Shaping a minibinder for a Stenotrophomonas peptidase-domain protein

The surface this binder covers is an exposed β-strand edge, with a proline-rich loop at one end, an arginine at the other, and a patch of nonpolar and polar side chains alongside. It belongs to a Peptidase S24/S26A/S26B/S26C domain-containing protein from Stenotrophomonas. The starting design, a 73-residue minibinder, pairs its third strand with that edge and lays its second helix across the patch.

Target sequence: MGDVCMSTQPHPQIQSYPSPVLMPPPNGQAYVLVRDNLNAPTFEIGDVLQVDLSVVRCRWDGVYVIELNGRQIVRRVQVRPGKNGRPSFYVFTTSNRDLGFFVELDDLIVLGEVKTVCCVRSVS

Starting binder: PPKAIKKIERTEKNGRVTLLIEMPDPNDPDYILELLVGAKASEKEADKLVKKIKKAKSITEVIRLVQEVIKSN

Predicted complex (target, then binder):
């Protein structure tokens, strides 16, 4: 447990961050590698996301893995009032709230909720 | 390409399965998407899950298969 935390973030939780020796993900969770900069600087290429796969719908504002156009993407999702007492969802990248879009409840495909980001830095 | 899954590695311990799943990124064939999953599952449940994952066509389908096991445990 006291092994090295590789994050440069101000307040890492050592047991929450991967070390150079990968630990298995907790039950019901997955590690997912960030591969684009759409959510920079919140998530950078090379970061590892710890995703709670038991979360299959958006019940509160948060960061989620969703499916859009056959792709698995990471977006901030906010719960908003919808029609007839049903929620709608505002979906945007963490980098730009103003360029989001709305999705109806039946159209939002939630694959999990991002709980932790682990930042890895090369020292060479 | 007939299969989406390039590689599955499986480890089991104490009623828990860890799966490393690799598949080509459909938008960039030079990249491999990696998903490392932890799930509570019996050996029998893990066998069924891996068989289903090998037939999956997308990482979304893989995630849904894993979610079914998580929900039932």
């Amino acid at each position: 447990m006291g092994d090295v935390c590789m994050s440069t973030q101000p307040h890492p939780q050592i047991q929450s961050y991967p070390s150079p020796v990968l630990m298995p993900p907790p039950n019901g969770q997955a590690y997912v590698l960030v591969r684009d900069n759409l959510n920079a600087p919140t998530f950078e290429i090379g970061d590892v996301l710890q995703v709670d796969l038991s979360v299959v719908r958006c019940r509160w504002d948060g960061v989620y893995v969703i499916e859009l156009n056959g792709r698995q993407i990471v977006r901030r999702v906010q719960v908003r009032p919808g029609k007839n007492g049903r929620p709608s969802f505002y979906v945007f990248t963490t980098s730009n709230r103003d360029l989001g879009f709305f999705v109806e409840l039946d159209d939002l495909i939630v694959l999990g909720e991002v709980k932790t980001v682990c930042c890895v830095r090369s020292v060479s | 390409p007939p299969k989406a899954i390039k590689k599955i590695e499986r480890t089991e311990k104490n009623g828990r399965v860890t799966l490393l799943i690799e598949m080509p990124d459909p938008n960039d064939p030079d990249y491999i998407l990696e998903l490392l999953v932890g799930a509570k599952a019996s050996e029998k449940e893990a066998d069924k899950l891996v068989k289903k994952i090998k037939k999956a066509k997308s990482i979304t389908e893989v995630i849904r298969l894993v979610q079914e096991v998580i929900k039932s445990n």

Every structure here is predicted, and every change in binding is a model's estimate rather than a measurement. Each mutant is made from, and compared with, the best design so far, called the incumbent. Residues belong to the binder unless marked as the target's.

1. What does Leu36→Val + Ile70→Tyr do? It brings a large predicted loss. Leu36, on the third strand, pairs its backbone with target Tyr31 and rests against that residue and target Pro25, while Ile70, on the second helix, meets target Gly28 and Leu53. Valine may be too short or tyrosine too bulky, but the mutant cannot be placed reliably, so neither can be singled out.

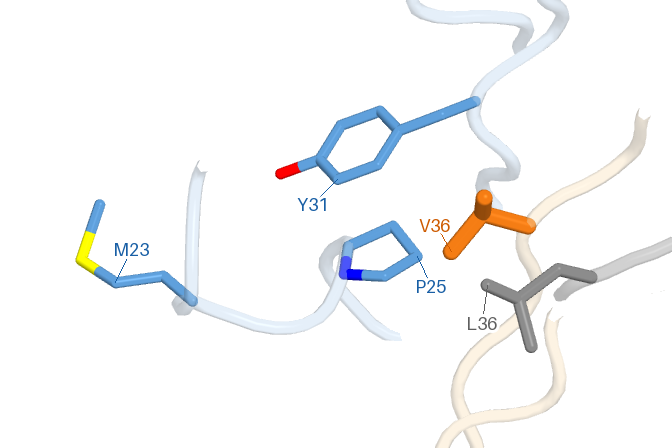
Leu36→Val near target Met23, Pro25 and Tyr31, with the old side chain gray, the new one orange and target residues blue. Dashes in these pictures mark polar contacts in a single prediction; a bond that most other predictions lack is treated as absent in the text.

2. How does Thr60→Ile + Arg64→Met fare? The calculation strongly disfavors it. Both positions lie on the second helix, where Thr60 hydrogen-bonds to target Glu67 and Gln72 and Arg64 grazes target Ile109, Val110 and Leu111. Isoleucine has no hydroxyl to supply threonine's bonds, a plausible cost, though no dependable complex emerges to confirm it.

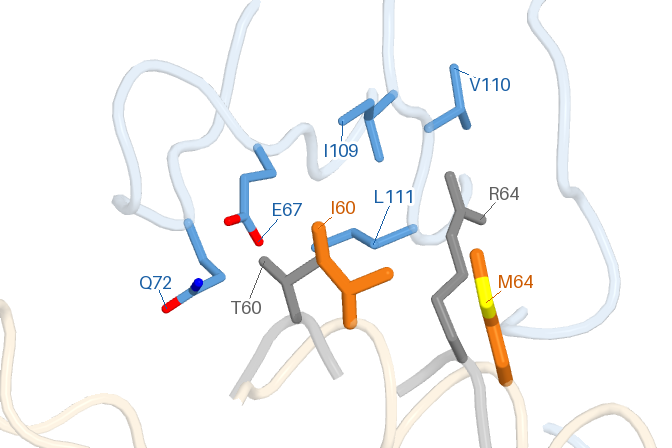
Thr60→Ile + Arg64→Met with target Glu67, Gln72 and Ile109 through Leu111.

3. What comes of Ile5→Val + Tyr31→Gly? This mutant comes out ahead in the prediction and becomes the incumbent. Both are loop positions. Residue 5 has no lasting contact before or after, and glycine gives up Tyr31's faint touch on target Arg35. The contacts do not explain the gain, though removing the ring may free the loop.

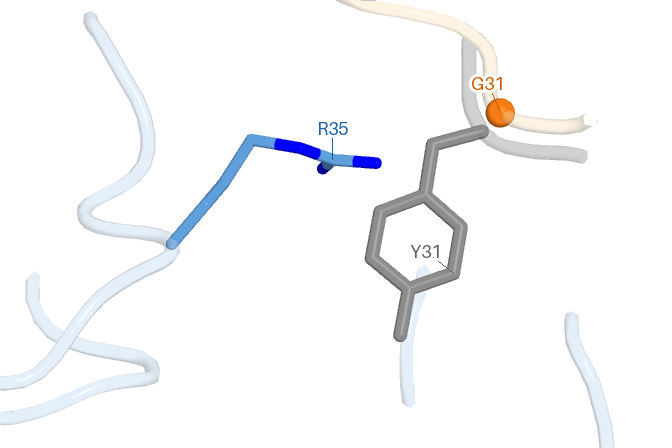
Tyr31→Gly beside target Arg35.

4. Where does Arg16→Met + Gln67→Leu land? It falls far behind in the prediction, with no trustworthy placement on the target. Arg16, on the second strand, only skims the target's proline-rich loop, but Gln67 reaches from the second helix to hydrogen-bond with the backbone of target Leu53 and Leu111. Leucine's side chain cannot do this, which makes it the likelier cause.

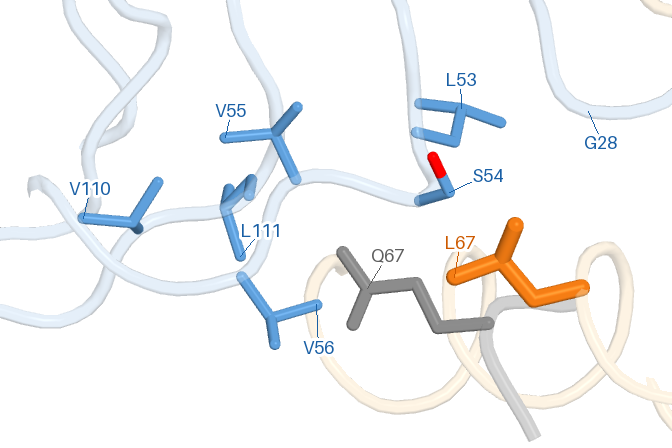
Gln67→Leu among target residues including Leu53, Val56 and Leu111.

5. What happens with Ile32→Gly + Lys40→Glu? The result is a large predicted gain, and both replacements are kept. In the loop before the third strand, glycine trades Ile32's backbone hydrogen bond to target Arg35 for light contact with target Arg35 and Gln72. At the strand's far end, Glu40 retains the backbone bond to target Asn27 and now nestles against it too. The binder shifts: Leu20 reaches target Pro24 and Pro25, Glu34 forms a salt bridge with target Arg35, and Ile70 leaves target Leu53 and Ser54. A more flexible loop may permit this seating, but the credit belongs to the pair.

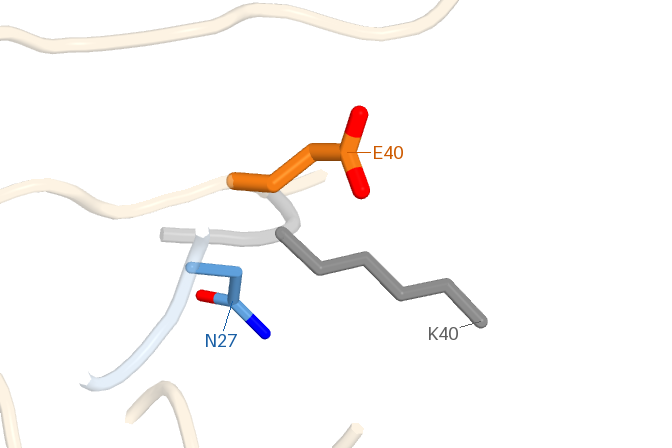
Lys40→Glu next to target Asn27.

6. How does Arg64→Tyr + Gln67→His compare? It is a far poorer predicted binder, and its position on the target is uncertain. In the incumbent, Arg64 hydrogen-bonds to the backbone of target Val110, and Gln67 to that of target Leu53 and Leu111. Tyrosine and histidine can form hydrogen bonds too, but their rigid rings probably cannot reproduce the geometry of these flexible side chains.

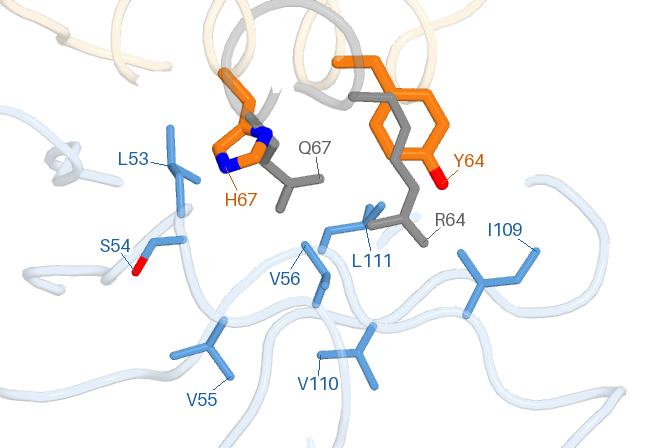
Arg64→Tyr + Gln67→His with target Leu53 through Val56 and Ile109 through Leu111.

7. What is the effect of Leu33→Gln + Gly38→Asn? Predicted affinity is lower. On the third strand, Leu33 sits among target Val32, Val65, Gln72 and Val74, whereas glutamine merely brushes target Leu33 and Arg35. Asn38 preserves the pairing with target Gly28 and Gln29 and adds contacts along target Pro25 through Asn27. Withdrawing leucine from a mostly nonpolar cluster may outweigh those additions, and Glu34's salt bridge also disappears.

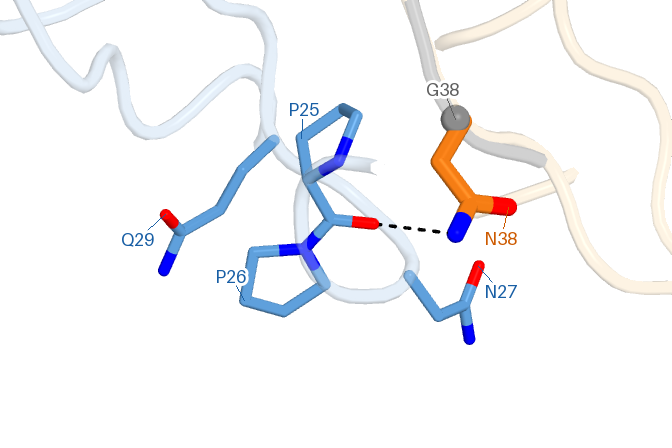
Gly38→Asn near target Pro25, Pro26, Asn27 and Gln29.

8. What does the calculation make of Glu40→Tyr + Ile59→Met? It disfavors the pair heavily. Met59, on the second helix, leans on target Gln72 as isoleucine does. Tyr40 exchanges the bond to target Asn27 for one to the backbone of target Pro25. The binder moves, parting Leu20 and Leu36 from target Pro25 and Val37 from target Leu53. Accommodating the ring may cost this nonpolar contact, though methionine could contribute.

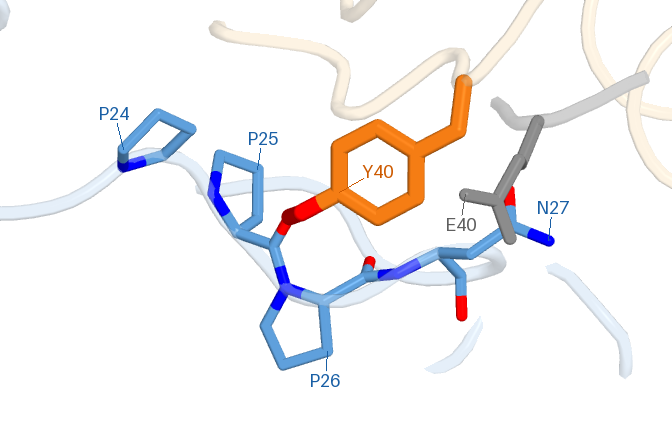
Glu40→Tyr beside target Pro24 through Asn27.

9. How does Leu35→Phe do on its own? It is favored by the calculation and joins the incumbent. From the middle of the third strand, leucine touches target Val32, while phenylalanine extends to target Val65 and Gln72 as well. The larger ring appears to fill this space better. Nearby, Leu33 gains contact with target Val34, and the backbones of Pro29 and Gly32 hydrogen-bond to target Arg35.

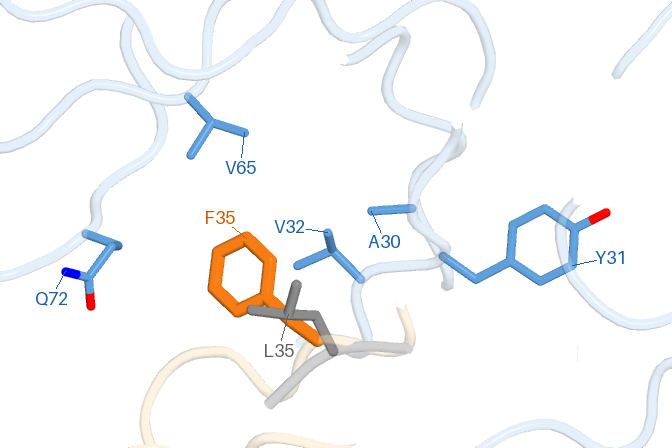
Leu35→Phe with target residues including Val32, Val65 and Gln72.

10. What follows from Glu9→Asn? Predicted affinity is essentially unchanged, and the incumbent stays. Neither side chain at this first-strand position holds a contact with the target, which probably explains why removing the charge matters so little.

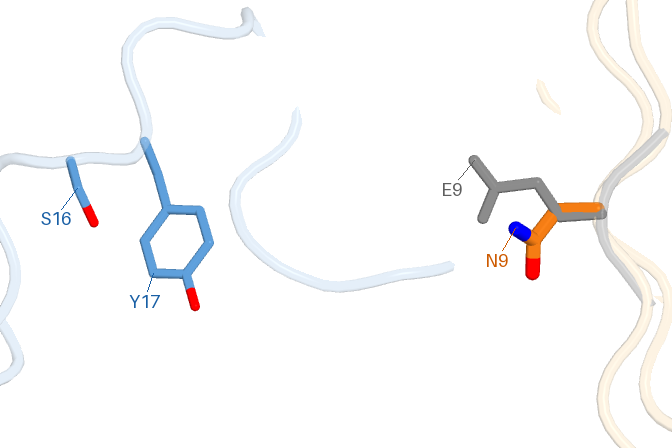
Glu9→Asn with target Ser16 and Tyr17.

11. How does Glu22→Arg + Glu40→Lys turn out? It comes out behind in the prediction. Residue 22, on the second strand, has no persistent contact in either form. Lys40 meets target Asn27 just as glutamate does, but Gly38 loses its backbone bond to target Gly28. Looser strand pairing or the swing toward positive charge could be responsible.

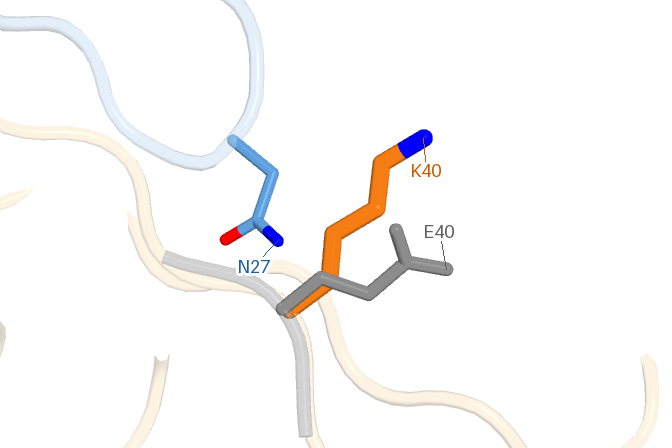
Glu40→Lys next to target Asn27.

12. What about Lys7→Leu + Gly32→Phe? Predicted affinity is much lower. Residue 7, on the first strand, stays out of the interface. Gly32 pairs with the backbone of target Arg35 and also bonds to target Asp36; Phe32 still bonds to that arginine but loses the pairing and the aspartate. Pro29 lets go of target Arg35, and Leu20 of target Pro24 and Pro25. The loop may need a shape that glycine adopts most easily.

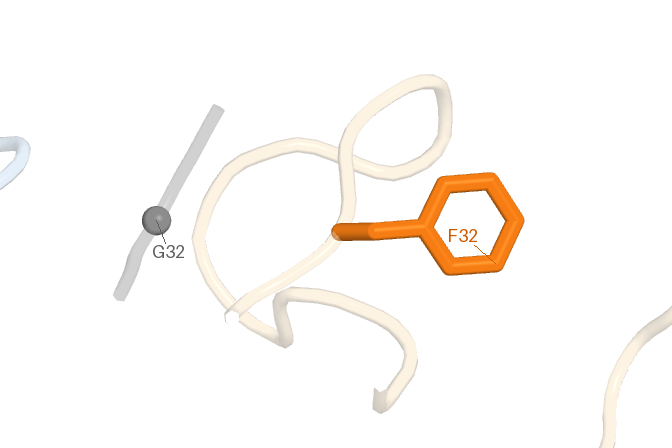
Gly32→Phe, with the old binder laid onto the new pose and no target residue close enough to draw.

13. Where does Glu22→His + Glu34→Val stand? It is about level in the prediction and is not adopted. Residue 22 again has no steady partner. On the third strand, Val34 keeps the backbone pairing with target Leu33 and swaps the salt bridge for close contact with target Leu33 and Arg35. Asp30 now forms a salt bridge to that arginine, which may compensate.

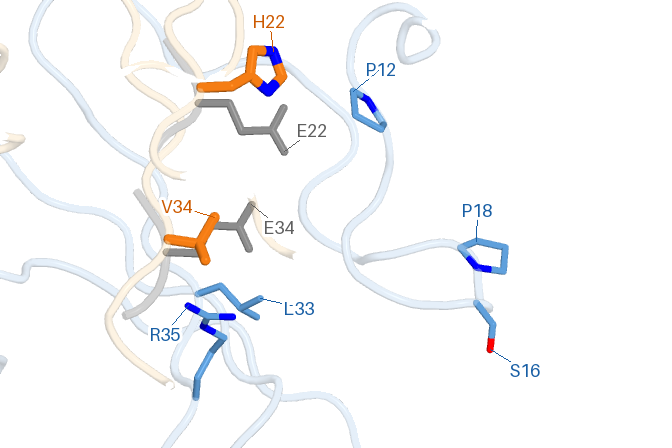
Glu22→His + Glu34→Val with target residues including Pro18, Leu33 and Arg35.

14. What results from Ala39→Asn + Arg64→Ala? The predicted loss is large. Residue 39, on the third strand, only grazes target Asn27 either way. Ala64, however, cannot make arginine's hydrogen bond to the backbone of target Val110 and drops out of contact. That missing bond is the more evident explanation, although Arg64 is not changed alone.

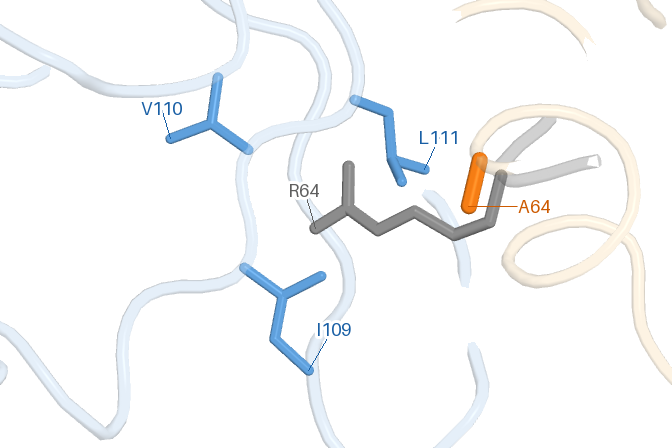
Arg64→Ala near target Ile109, Val110 and Leu111.

15. How does the single replacement Val37→Asn fare? It makes a much poorer predicted binder. Both side chains reach from the third strand to target Leu53, so the difference presumably lies in their chemistry. Valine suits a β-strand and a nonpolar neighbor, whereas asparagine is a weaker strand former and its amide finds no hydrogen-bond partner in a leucine side chain.

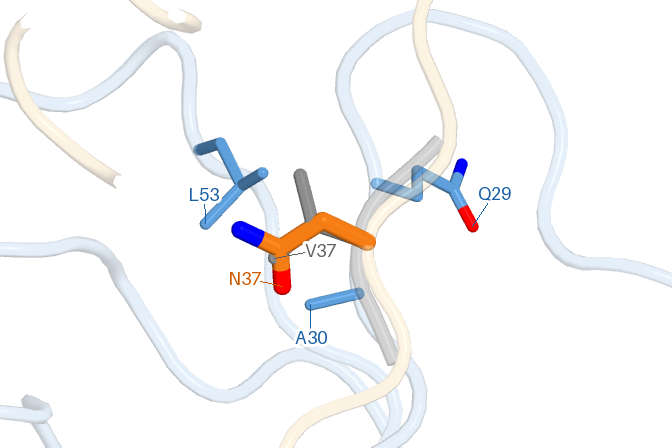
Val37→Asn with target Gln29, Ala30 and Leu53.

16. What does Gly32→Leu + Glu40→Lys bring? The mutant is strongly disfavored by the calculation. Lys40 keeps the contacts with target Asn27, but Leu32 loses the backbone pairing with target Arg35 and the bond to target Asp36. The binder shifts, and Leu20 and Pro29 lose the same partners as with Phe32. The repeated pattern suggests that bulk at position 32 distorts the loop, with lysine possibly adding to the cost.

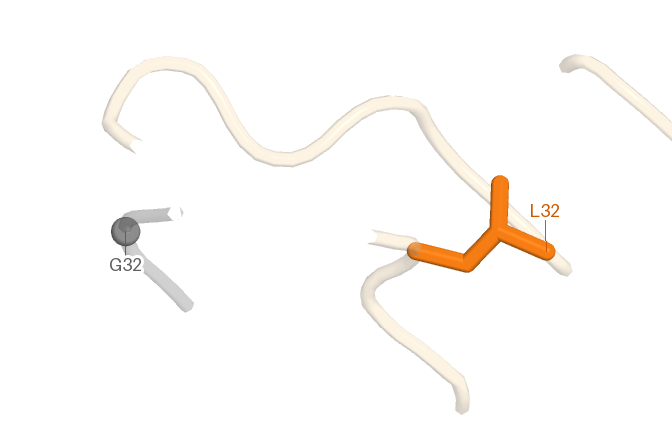
Gly32→Leu, with the old binder overlaid on the new pose and no target residue near enough to show.

17. What is the outcome of Gly38→Leu? It comes out far behind in the prediction. Leucine touches target Pro25 and Asn27, but glycine's backbone bonds to target Gly28 and Gln29 vanish. The branched side chain probably wedges the strands apart. Since Asn38 preserves that pairing, not every side chain here breaks it.

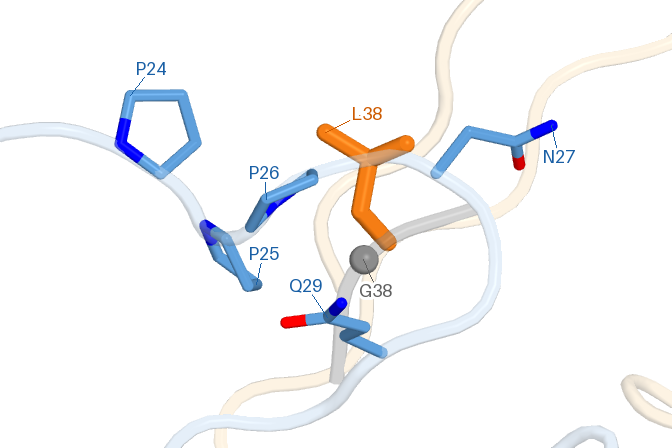
Gly38→Leu beside target Pro24 through Asn27 and Gln29.

18. How does Glu9→Lys + Glu40→Gln compare? The calculation finds little difference, so the incumbent remains. Residue 9 still lacks a lasting contact, and Gln40 reproduces glutamate's backbone bond and fit against target Asn27. A negative charge at position 40 therefore seems dispensable.

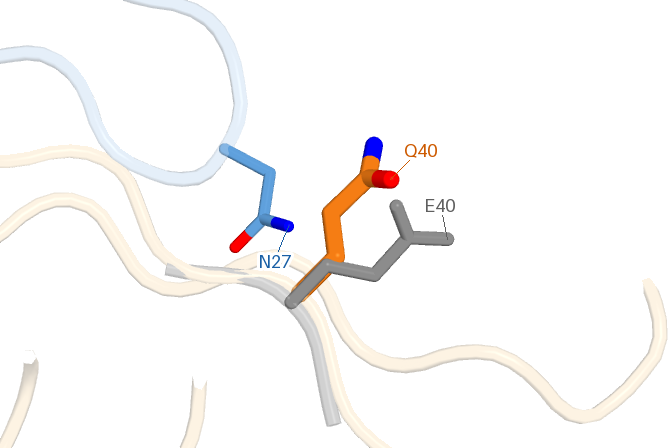
Glu40→Gln next to target Asn27.

The best design overall is mutant 9, which carries Ile5→Val + Tyr31→Gly + Ile32→Gly + Leu35→Phe + Lys40→Glu. It is a far better predicted binder than the start, and its interface is modelled with confidence.

Final binder: PPKAVKKIERTEKNGRVTLLIEMPDPNDPDGGLEFLVGAEASEKEADKLVKKIKKAKSITEVIRLVQEVIKSN

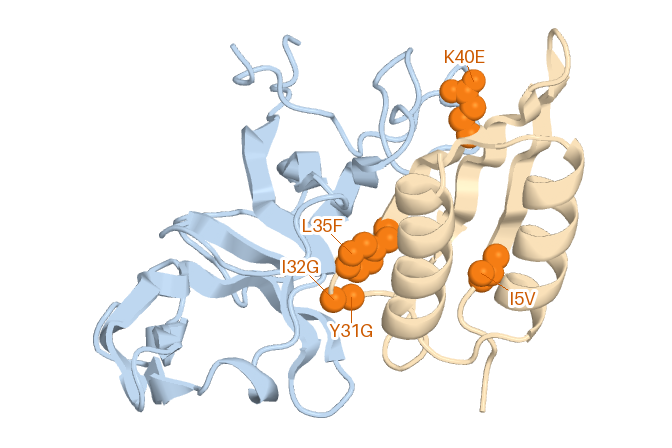
The whole final complex, with the target pale blue, the binder pale orange and side chains that differ from the start as orange spheres.

The predictions favor a binder that continues the target's sheet, pairing Gly32, Glu34, Leu36 and Gly38 with the target backbone between Gly28 and Arg35. Glycine does best at 32 and 38. Along that strand, nonpolar side chains are preferred: Leu33 and Phe35 against the target's valine cluster, Val37 against target Leu53, and Leu36, joined by Leu20, against the target's proline-rich loop. Position 34 appears to accept glutamate or valine, and position 40 glutamate or glutamine.

On the helix, the predictions favor keeping the hydrogen-bonding side chains: Thr60 for target Glu67 and Gln72, Arg64 for the backbone of target Val110, and Gln67 for that of target Leu53 and Leu111. They argue against leucine at 38 and asparagine at 37. Less certainly, because these replacements come in pairs, they also argue against bulk at 32, a polar residue at 33, lysine or tyrosine at 40, and nonpolar or ring-bearing substitutes for the helix's polar anchors.